# Editing a minibinder against dTDP-4-dehydrorhamnose reductase

The binder covers a surface near the N-terminus of dTDP-4-dehydrorhamnose reductase from the Parcubacteria group, where largely hydrophobic strands are flanked by helices and polar loops. Every structure and outcome here comes from computation, with no measurement of binding.

Target sequence: MLGQAILKAFNKNDSEGTSFHIIAYGRGELDITNKKSVHEKIQKLKPEVVINATGYTNVDGAETEREKAFAVNAEGVWYVAEICAQVKATLFHFSTDYIFDGKEPEGYREDDTAHINPLNVYGDSKRAGELRIENKELNYFIIRTSWLYGAGGKNFVDTLLTRARDGQMEFKVVNDQFGKPTYTGDLAEQVLWLIERRGELKSGIYHCANEINSITHSVAGISWYDFAREIFKQAHELGIIKKAPLVVPCATFEFQRPAKRPQYSVIRNTKLSPMREWKGALRDYLTGIFLDIKR

Starting binder, 86 residues: MEVDEEEVIKAKRERKPGAKDALINVENEKESDEFYKEQNKLLLKFLKRKGDEELEKKLKENFKTPKEMRKFLIKVLEKKFIEDNE

Computed backbone of the complex, before any changes:
């Protein structure tokens, strides 16, 4: 999902192919949990930039697969960071809003270390990876994002639309978990912007999520319920679905899931200019889906 | 103030000739034809800068799938990265 969006952004922004020579490895071509393999590959290639879009992302599965989650999200990340430092490559790595304690309705800044306390194994594994990168001898950008959706992988938007097109007309969605949905297309553009300025910007943590421009809410983000309603509204307006399904609000306690989810996981973009408003980003994604359907 | 889609800053980047980069990306096992096509576009842009439209034609004639073409093109680019660093 994210890797595909990054490649697409490079293609869009480099029509002549003059800036970057890009090699993207898929699963099984470069296993970051194999230290020797990662070190030998990067040592031979000596890239200027390494983008690590890998991760164990099964939030519920991590509760019973702790070792697998840490092997990818912590140890594999450590191996990549080590060799990047040795060959002097700049590392771009992606982290999560799930590193926070879930208690702050106004959201979390990049420098908010007092509230780093993950609620689940996935969050713990991603935080461990962040700590492995925080090395003064490495030029790095840890990009924290939230609620990713886009082409090329399993995501909430596609899941809802697939089920709606298959005939499901009622969806129960929690309205007591708040965050910021992020379009991978917009995130990829932000990543390219950072890559070009990697020599000017300080190494560190950067929050990158689409903006929520509402002044009438006591909570800085939106709920999954709000997100689902907007997805169906726009999909119906665009003709992707013939009828907007009913979205029924529910509480987290009504759905027993292996991993605890934070009530508030709003990340605030305070180091960078705001990304565009989330409804516009969603519309761009859905417009792409509509055009593919008409083919 | 509402966010206008046109206010999202798309940095138009000046590209430096000859920059060398590697992307490490371990996707889930369901890498799509679109993923392969996007990488092939980037790899072909590099080869076309070498001024060989005949090469592009031969590649399209010799590979039936984007996945097969990608496998070949990645080997070519890896070799070039190694040679440029030696």
């Amino acid at each position: 999902m994210l890797g595909q969006a990054i490649l697409k952004a490079f293609n869009k922004n480099d029509s002549e192919g003059t800036s970057f020579h890009i090699i993207a490895y898929g699963r099984g071509e470069l296993d970051i949990t194999n230290k020797k393999s990662v070190h030998e590959k990067i040592q031979k290639l000596k890239p200027e930039v390494v983008i690590n879009a890998t991760g164990y992302t099964n939030v519920d599965g991590a509760e019973t697969e702790r070792e697998k989650a840490f092997a990818v999200n912590a140890e594999g990340v450590w191996y990549v960071a080590e060799i990047c430092a040795q060959v002097k490559a700049t590392l771009f790595h992606f982290s999560t809003d799930y590193i926070f304690d879930g208690k702050e309705p106004e959201g979390y800044r990049e420098d908010d270390t007092a509230h780093i306390n993950p609620l689940n194994v996935y969050g713990d594994s991603k935080r461990a990876g962040e700590l492995r990168i925080e090395n003064k001898e490495l030029n790095y950008f840890i990009i924290r994002t939230s609620w990713l959706y886009g082409a090329g992988g399993k995501n909430f938007v596609d899941t809802l639309l697939t089920r709606a097109r298959d005939g499901q007309m009622e969806f129960k969605v929690v309205n007591d978990q708040f965050g910021k949905p992020t379009y991978t297309g917009d995130l990829a553009e932000q990543v390219l912007w950072l890559i070009e300025r990697r020599g000017e910007l300080k190494s560190g943590i950067y929050h990158c999520a689409n903006e929520i421009n509402s002044i009438t809410h006591s909570v800085a983000g939106i709920s999954w319920y709000d997100f689902a309603r907007e997805i169906f509204k726009q999909a119906h307006e665009l003709g992707i679905i013939k009828k907007a399904p009913l979205v029924v609000p529910c509480a987290t306690f009504e759905f027993q899931r292996p991993a605890k989810r934070p009530q508030y996981s709003v990340i605030r973009n305070t180091k960078l200019s705001p990304m565009r408003e989330w409804k516009g980003a969603l519309r761009d994604y859905l417009t792409g889906i509509f055009l593919d359907i008409k083919r | 103030m509402e966010v206008d889609e046109e206010e999202v800053i798309k940095a138009k980047r000046e590209r430096k000739p000859g920059a060398k980069d590697a992307l490490i990306n371990v996707e889930n096992e369901k890498e799509s034809d679109e993923f392969y096509k996007e990488q092939n576009k980037l790899l072909l842009k590099f080869l076309k800068r070498k001024g060989d439209e005949e090469l592009e034609k031969k590649l399209k004639e010799n590979f039936k799938t984007p996945k097969e073409m990608r496998k070949f093109l990645i080997k070519v680019l890896e070799k070039k990265f190694i040679e440029d660093n030696e």

Each variant is built on the best design so far, called the reference, and compared with it. Target residues are identified as such; all other residues, and all edits, belong to the binder.

## 1. p.Asp21Asn and p.Ala22Leu

The predicted effect of p.Asp21Asn with p.Ala22Leu is positive. Both strand positions previously only graze the target. Asn21 now forms a backbone hydrogen bond with target Glu48, while Leu22 pairs its backbone with target His21 and Ile23 and rests against target Phe10, Ile22, Val49 and Ile51. Filling this hydrophobic patch plausibly secures the strand, although neither edit is tested alone. Both carry forward.

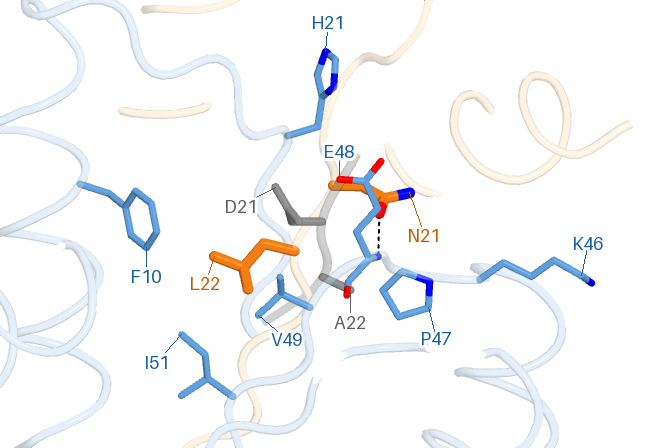
Edits p.Asp21Asn and p.Ala22Leu near target Phe10, Glu48 and Ile51, with old side chains gray, new ones orange and target residues blue. Throughout, dashed lines are the polar contacts of just the one model drawn; some don't hold up in repeat predictions, and the text doesn't count them.

## 2. p.Asn21Asp and p.Ile24Trp

Combining p.Asn21Asp and p.Ile24Trp gives a large predicted loss. In the reference, Asn21 bonds to the backbone of target Glu48, and Ile24 fits among target Ile22, Ala24 and Ile51. The variant cannot be placed reliably, so crowding by tryptophan is only a possible explanation.

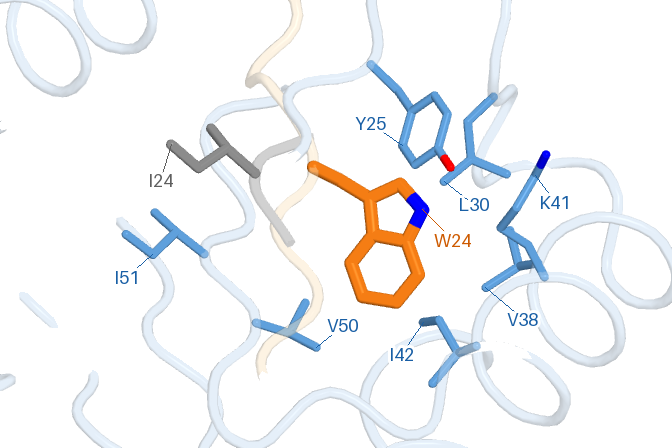
Edit p.Ile24Trp, overlaid on the reference pose, near target Tyr25, Leu30 and Ile51.

## 3. p.Gln39Tyr and p.Arg49His

The helix 2 edits p.Gln39Tyr and p.Arg49His are expected to reduce affinity. Tyr39 keeps glutamine's hydrogen bond to the backbone of target Ile22 and reaches target Leu7, while position 49 remains peripheral. However, Glu34, Phe35 and Glu38 lose packing against target Gln4, Ala24 and Leu7, respectively. The new ring may displace its neighbours.

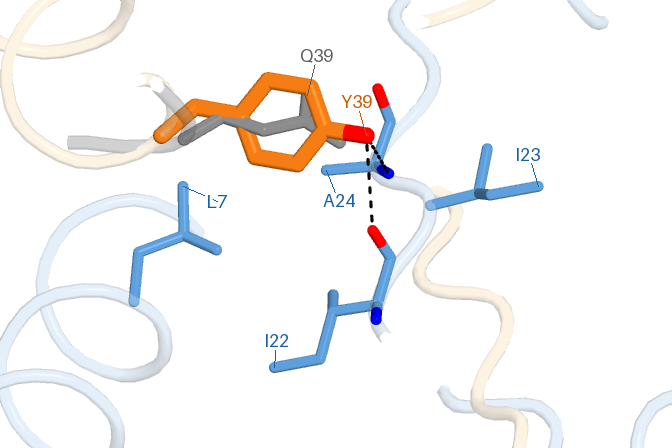
Edit p.Gln39Tyr beside target Leu7, Ile22 and Ala24.

## 4. p.Asn28Pro and p.Glu78Tyr

With p.Asn28Pro and p.Glu78Tyr, predicted affinity falls sharply. Glu78, in helix 4, makes a salt bridge with target Lys41 and a hydrogen bond with target Tyr25; tyrosine trades these for packing against target Ile23. Loop residue 28 also loosens its contact with target Arg27. Losing the carboxylate probably matters, though proline may contribute.

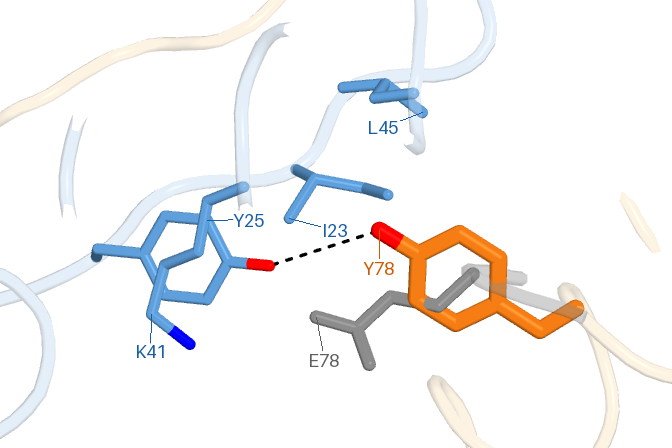
Edit p.Glu78Tyr with target Ile23, Tyr25 and Lys41.

## 5. p.Phe35Trp and p.Arg70Glu

The pair p.Phe35Trp and p.Arg70Glu is predicted to be severely damaging. In the reference, Phe35 covers target Leu7 and Ala24, and Arg70, in helix 4, pairs with target Glu29. No dependable complex emerges for the variant. Placing an acid opposite another acid is a likely problem, and the larger ring could be another.

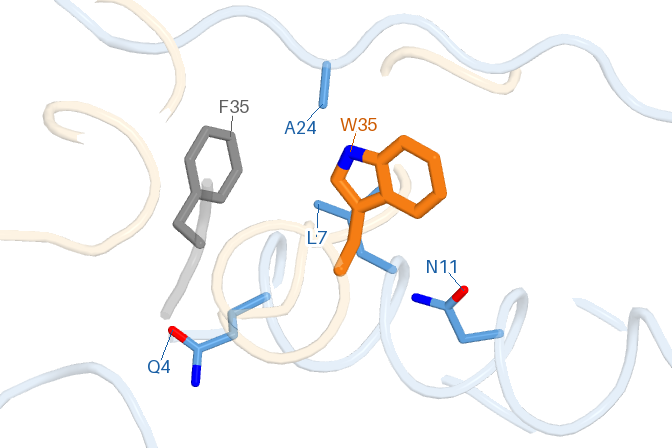
Edit p.Phe35Trp, overlaid on the reference pose, near target Leu7, Asn11 and Ala24.

## 6. p.Leu22Ala and p.Ile74Pro

A large predicted loss follows p.Leu22Ala and p.Ile74Pro. The edits remove leucine from the hydrophobic strand patch and replace an isoleucine lying against target Ile23. The resulting arrangement is uncertain, but alanine may underfill the patch while proline disrupts helix 4.

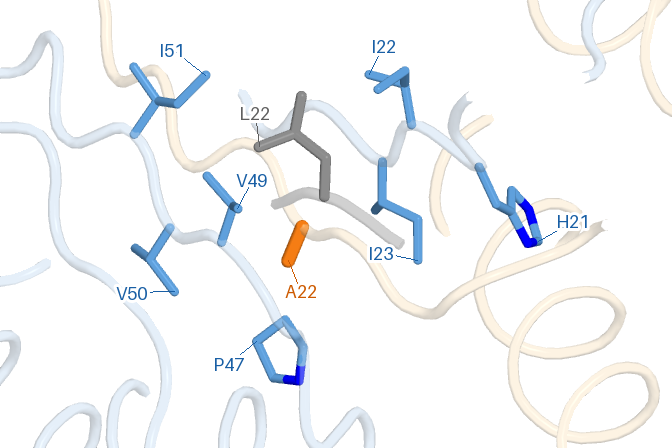
Edit p.Leu22Ala among target Ile22, Val49 and Ile51.

## 7. p.Leu22Lys and p.Glu38Pro

For p.Leu22Lys with p.Glu38Pro, the predicted effect is strongly negative. Lysine brings a charge to leucine's nonpolar site, and proline replaces a helix 2 residue touching target Leu7, Lys8 and Asn11. Charge burial and helix distortion are both plausible, but there is no trustworthy pose to inspect.

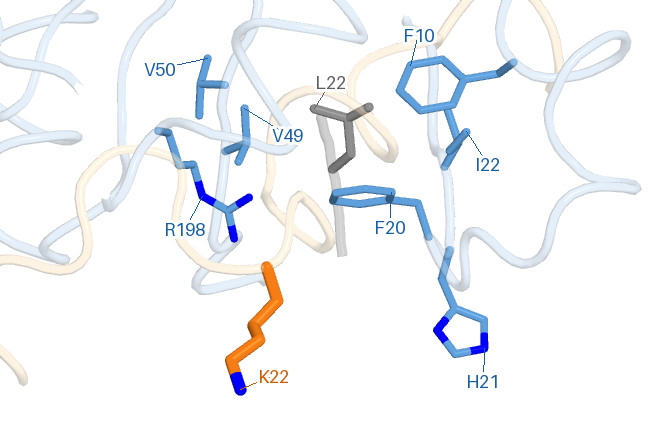
Edit p.Leu22Lys, overlaid on the reference pose, near target Phe10, Phe20 and Val49.

## 8. p.Glu34Arg and p.Ile74Thr

Predicted affinity falls with p.Glu34Arg and p.Ile74Thr. Position 34 leaves target Gln4 for a salt bridge with target Asp292, but also approaches the like-charged target Arg295. Position 74 moves from target Ile23 to target Tyr25. The binder shifts and Phe35 loses its packing on target Leu7 and Ala24, which may outweigh the new charge pair.

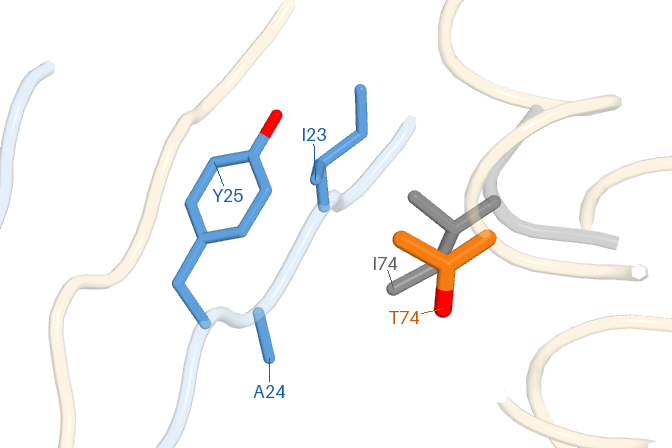
Edit p.Ile74Thr beside target Ile23, Ala24 and Tyr25.

## 9. p.Phe35Asp and p.Glu78Arg

Together, p.Phe35Asp and p.Glu78Arg are expected to reduce affinity greatly. Aspartate replaces the ring covering target Leu7, and arginine reverses the charge facing target Lys41. Both look chemically mismatched, although the variant has no convincing placement to confirm this.

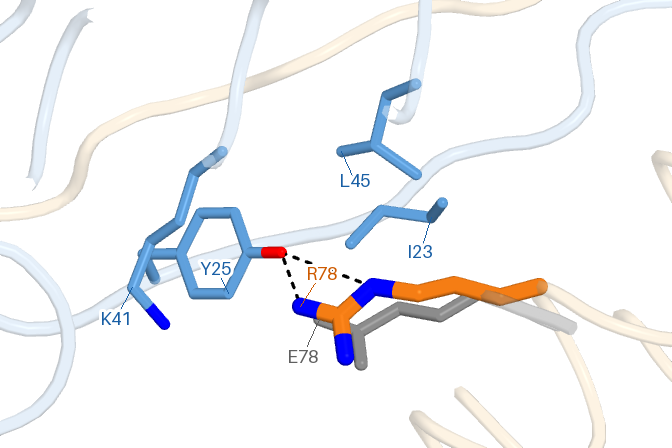
Edit p.Glu78Arg with target Tyr25, Lys41 and Leu45.

## 10. p.Lys12Ile and p.Leu22Val

Together, p.Lys12Ile and p.Leu22Val are expected to enhance affinity. Lys12, in helix 1, has no stable partner, whereas isoleucine leans on target His21. Val22 preserves the backbone pairing and most of leucine's packing, exchanging target Phe10 for target Phe20. Ala19 also gains contact with target Phe20. The added packing and valine's preference for strands could both help. Both edits enter the reference.

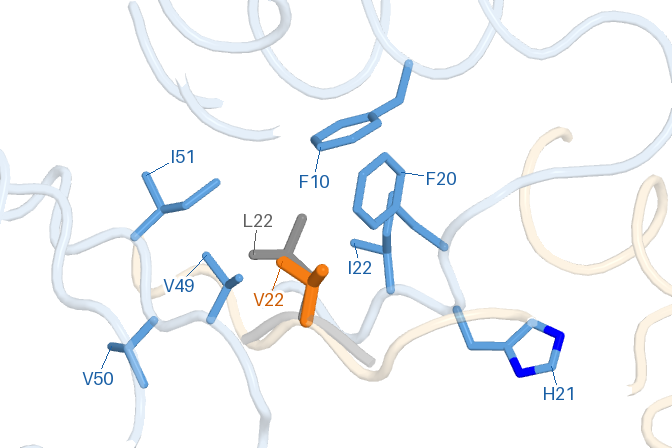
Edit p.Leu22Val among target Phe10, Phe20, Ile22 and Val49.

## 11. p.Glu29Gln and p.Lys45Thr

The helix 2 edits p.Glu29Gln and p.Lys45Thr produce a large predicted loss. Binder residue 29 switches from target Met1 to target Glu29. Threonine gives up Lys45's hydrogen bonds to the backbone of target Asn11 and Asp14, perhaps because it is too short. The binder also moves, separating Ala19 from target Phe20 and His21.

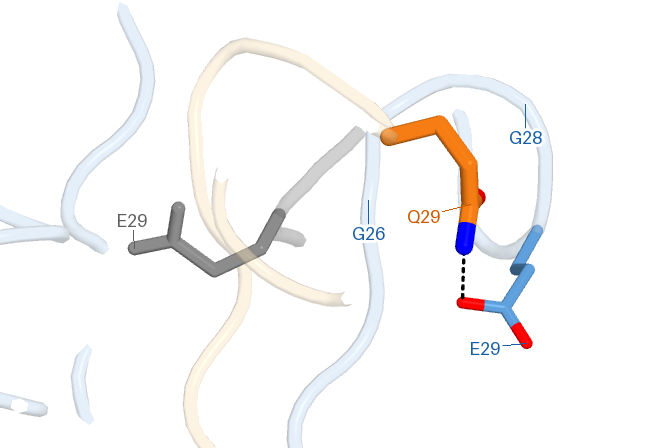
Edit p.Glu29Gln near target Gly26, Gly28 and Glu29, with the old binder overlaid on the new pose.

## 12. p.Lys41Met and p.Arg70Gln

The predicted effect of p.Lys41Met and p.Arg70Gln is negative. Met41, in helix 2, gains packing against target Asn11. Gln70 loses arginine's salt bridge to target Glu29 and its hydrogen bond to the backbone of target Ala24, suggesting that length and positive charge are useful here.

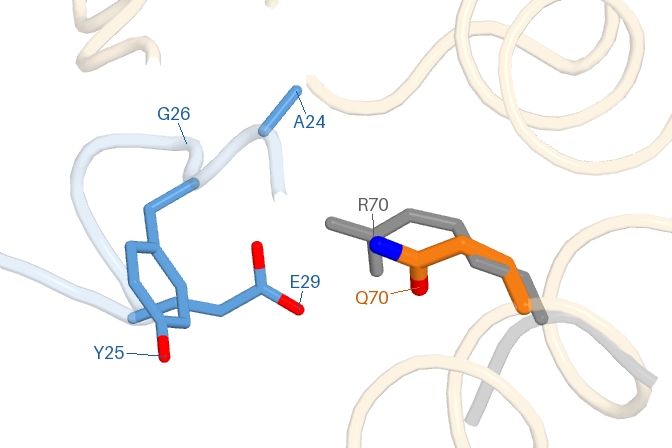
Edit p.Arg70Gln beside target Ala24 and Glu29.

## 13. p.Asn21Lys and p.Glu29Asp

The pair p.Asn21Lys and p.Glu29Asp is predicted to be tolerated, with essentially no change. Lys21 retains the backbone bonds to target Glu48 and Val49, which may explain why a different side chain is acceptable. Asp29 loses contact with target Met1 at no evident net cost. The reference stays as it is.

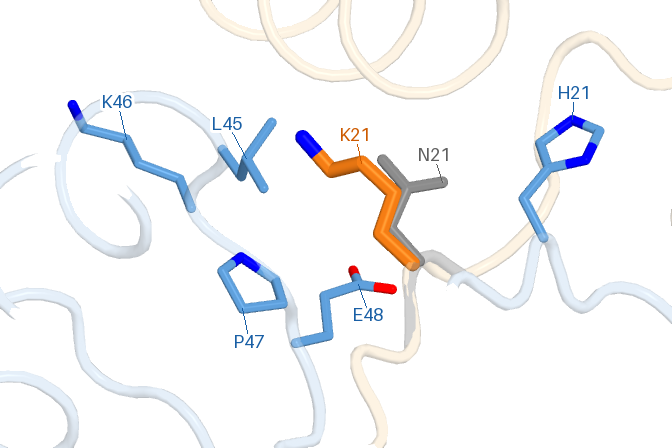
Edit p.Asn21Lys near target His21, Pro47 and Glu48.

## 14. p.Leu42Phe and p.Arg70Tyr

With p.Leu42Phe and p.Arg70Tyr, predicted affinity falls. Phe42, in helix 2, still touches target Phe10, Asn11 and Ile22 but lacks leucine's contact with target Leu7. Tyr70 keeps the hydrogen bond to target Ala24 but cannot form a salt bridge with target Glu29. This again points to the charge, without isolating it.

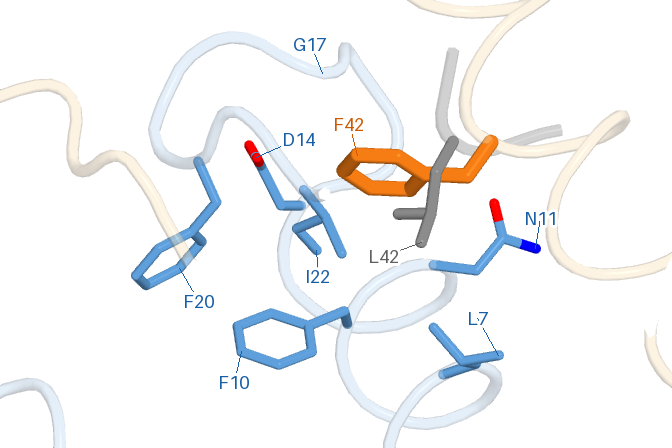
Edit p.Leu42Phe among target Leu7, Phe10, Asn11 and Ile22.

## 15. p.Ser32Ala and p.Phe81Met

Combining p.Ser32Ala and p.Phe81Met gives a large predicted gain. Ser32, in helix 2, has no lasting contact, and alanine only brushes target Leu7 and Ala24. Met81, in helix 4, keeps phenylalanine's contact with target Ile23 but drops target His21 and Leu45. These local changes do not explain the gain. Farther away, Arg15 and Lys16 acquire salt bridges with target Asp14, so the benefit may be indirect. Both edits carry forward.

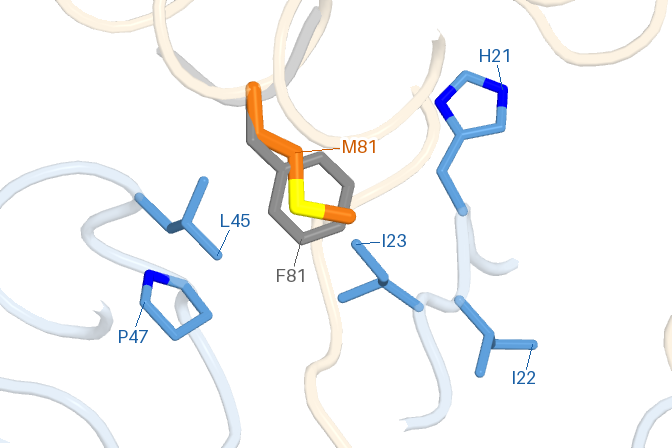
Edit p.Phe81Met beside target His21, Ile23 and Leu45.

## 16. p.Ile24Gly and p.Leu77Met

The edits p.Ile24Gly and p.Leu77Met are predicted to be highly damaging. Glycine loses Ile24's packing against target Ile6, Leu7, Ala24, Ile51 and Ala53, along with its backbone bond to target Tyr25. Met77 keeps target Ile23 and adds target His21, but the binder shifts and Arg15 loses its salt bridge. An emptied hydrophobic site and a more flexible strand are the likelier causes.

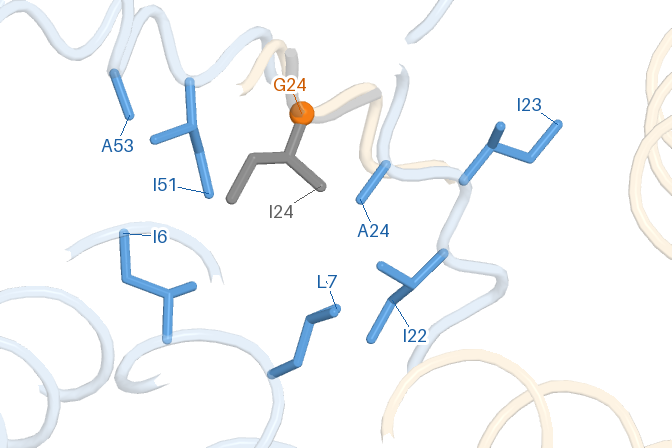
Edit p.Ile24Gly among target Ile6, Leu7, Ile51 and Ala53.

## What the predictions favor

The best design is variant 15, a large predicted gain over the start. It carries p.Lys12Ile, p.Asp21Asn, p.Ala22Val (by way of leucine), p.Ser32Ala and p.Phe81Met.

Final binder: MEVDEEEVIKAIRERKPGAKNVLINVENEKEADEFYKEQNKLLLKFLKRKGDEELEKKLKENFKTPKEMRKFLIKVLEKKMIEDNE

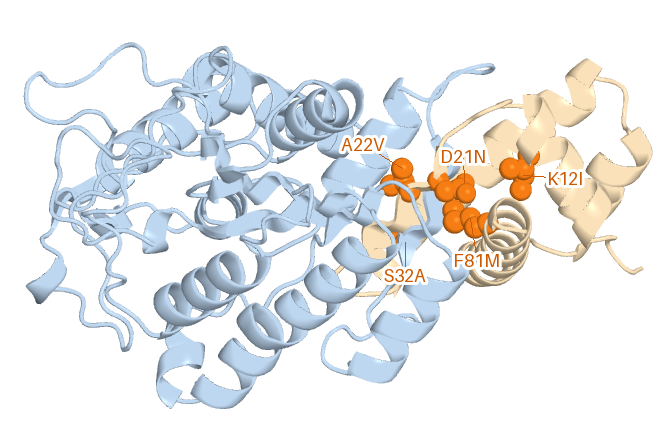
The final complex, with the target pale blue, the binder pale orange and side chains that differ from the start as orange spheres.

The predictions favor a binder strand, residues 20 to 25, whose backbone pairs with the target strands around Ile23 and Val49. Position 22 suits valine or leucine, and position 24 suits isoleucine, while position 21 accepts asparagine or lysine.

Around this strand, the preferred design places Ile12 against target His21, Phe35 over target Leu7 and Ile74 against target Tyr25, and includes the Ala32 and Met81 pair. Complementary charges complete the interface: Arg70 with target Glu29, Glu78 with target Lys41, and Arg15 and Lys16 with target Asp14.

Because the edits come in pairs, individual preferences remain inferences. The predictions argue against alanine or lysine at 22, glycine or tryptophan at 24, proline within the contacting helices, and removing or reversing the charges at 70 and 78.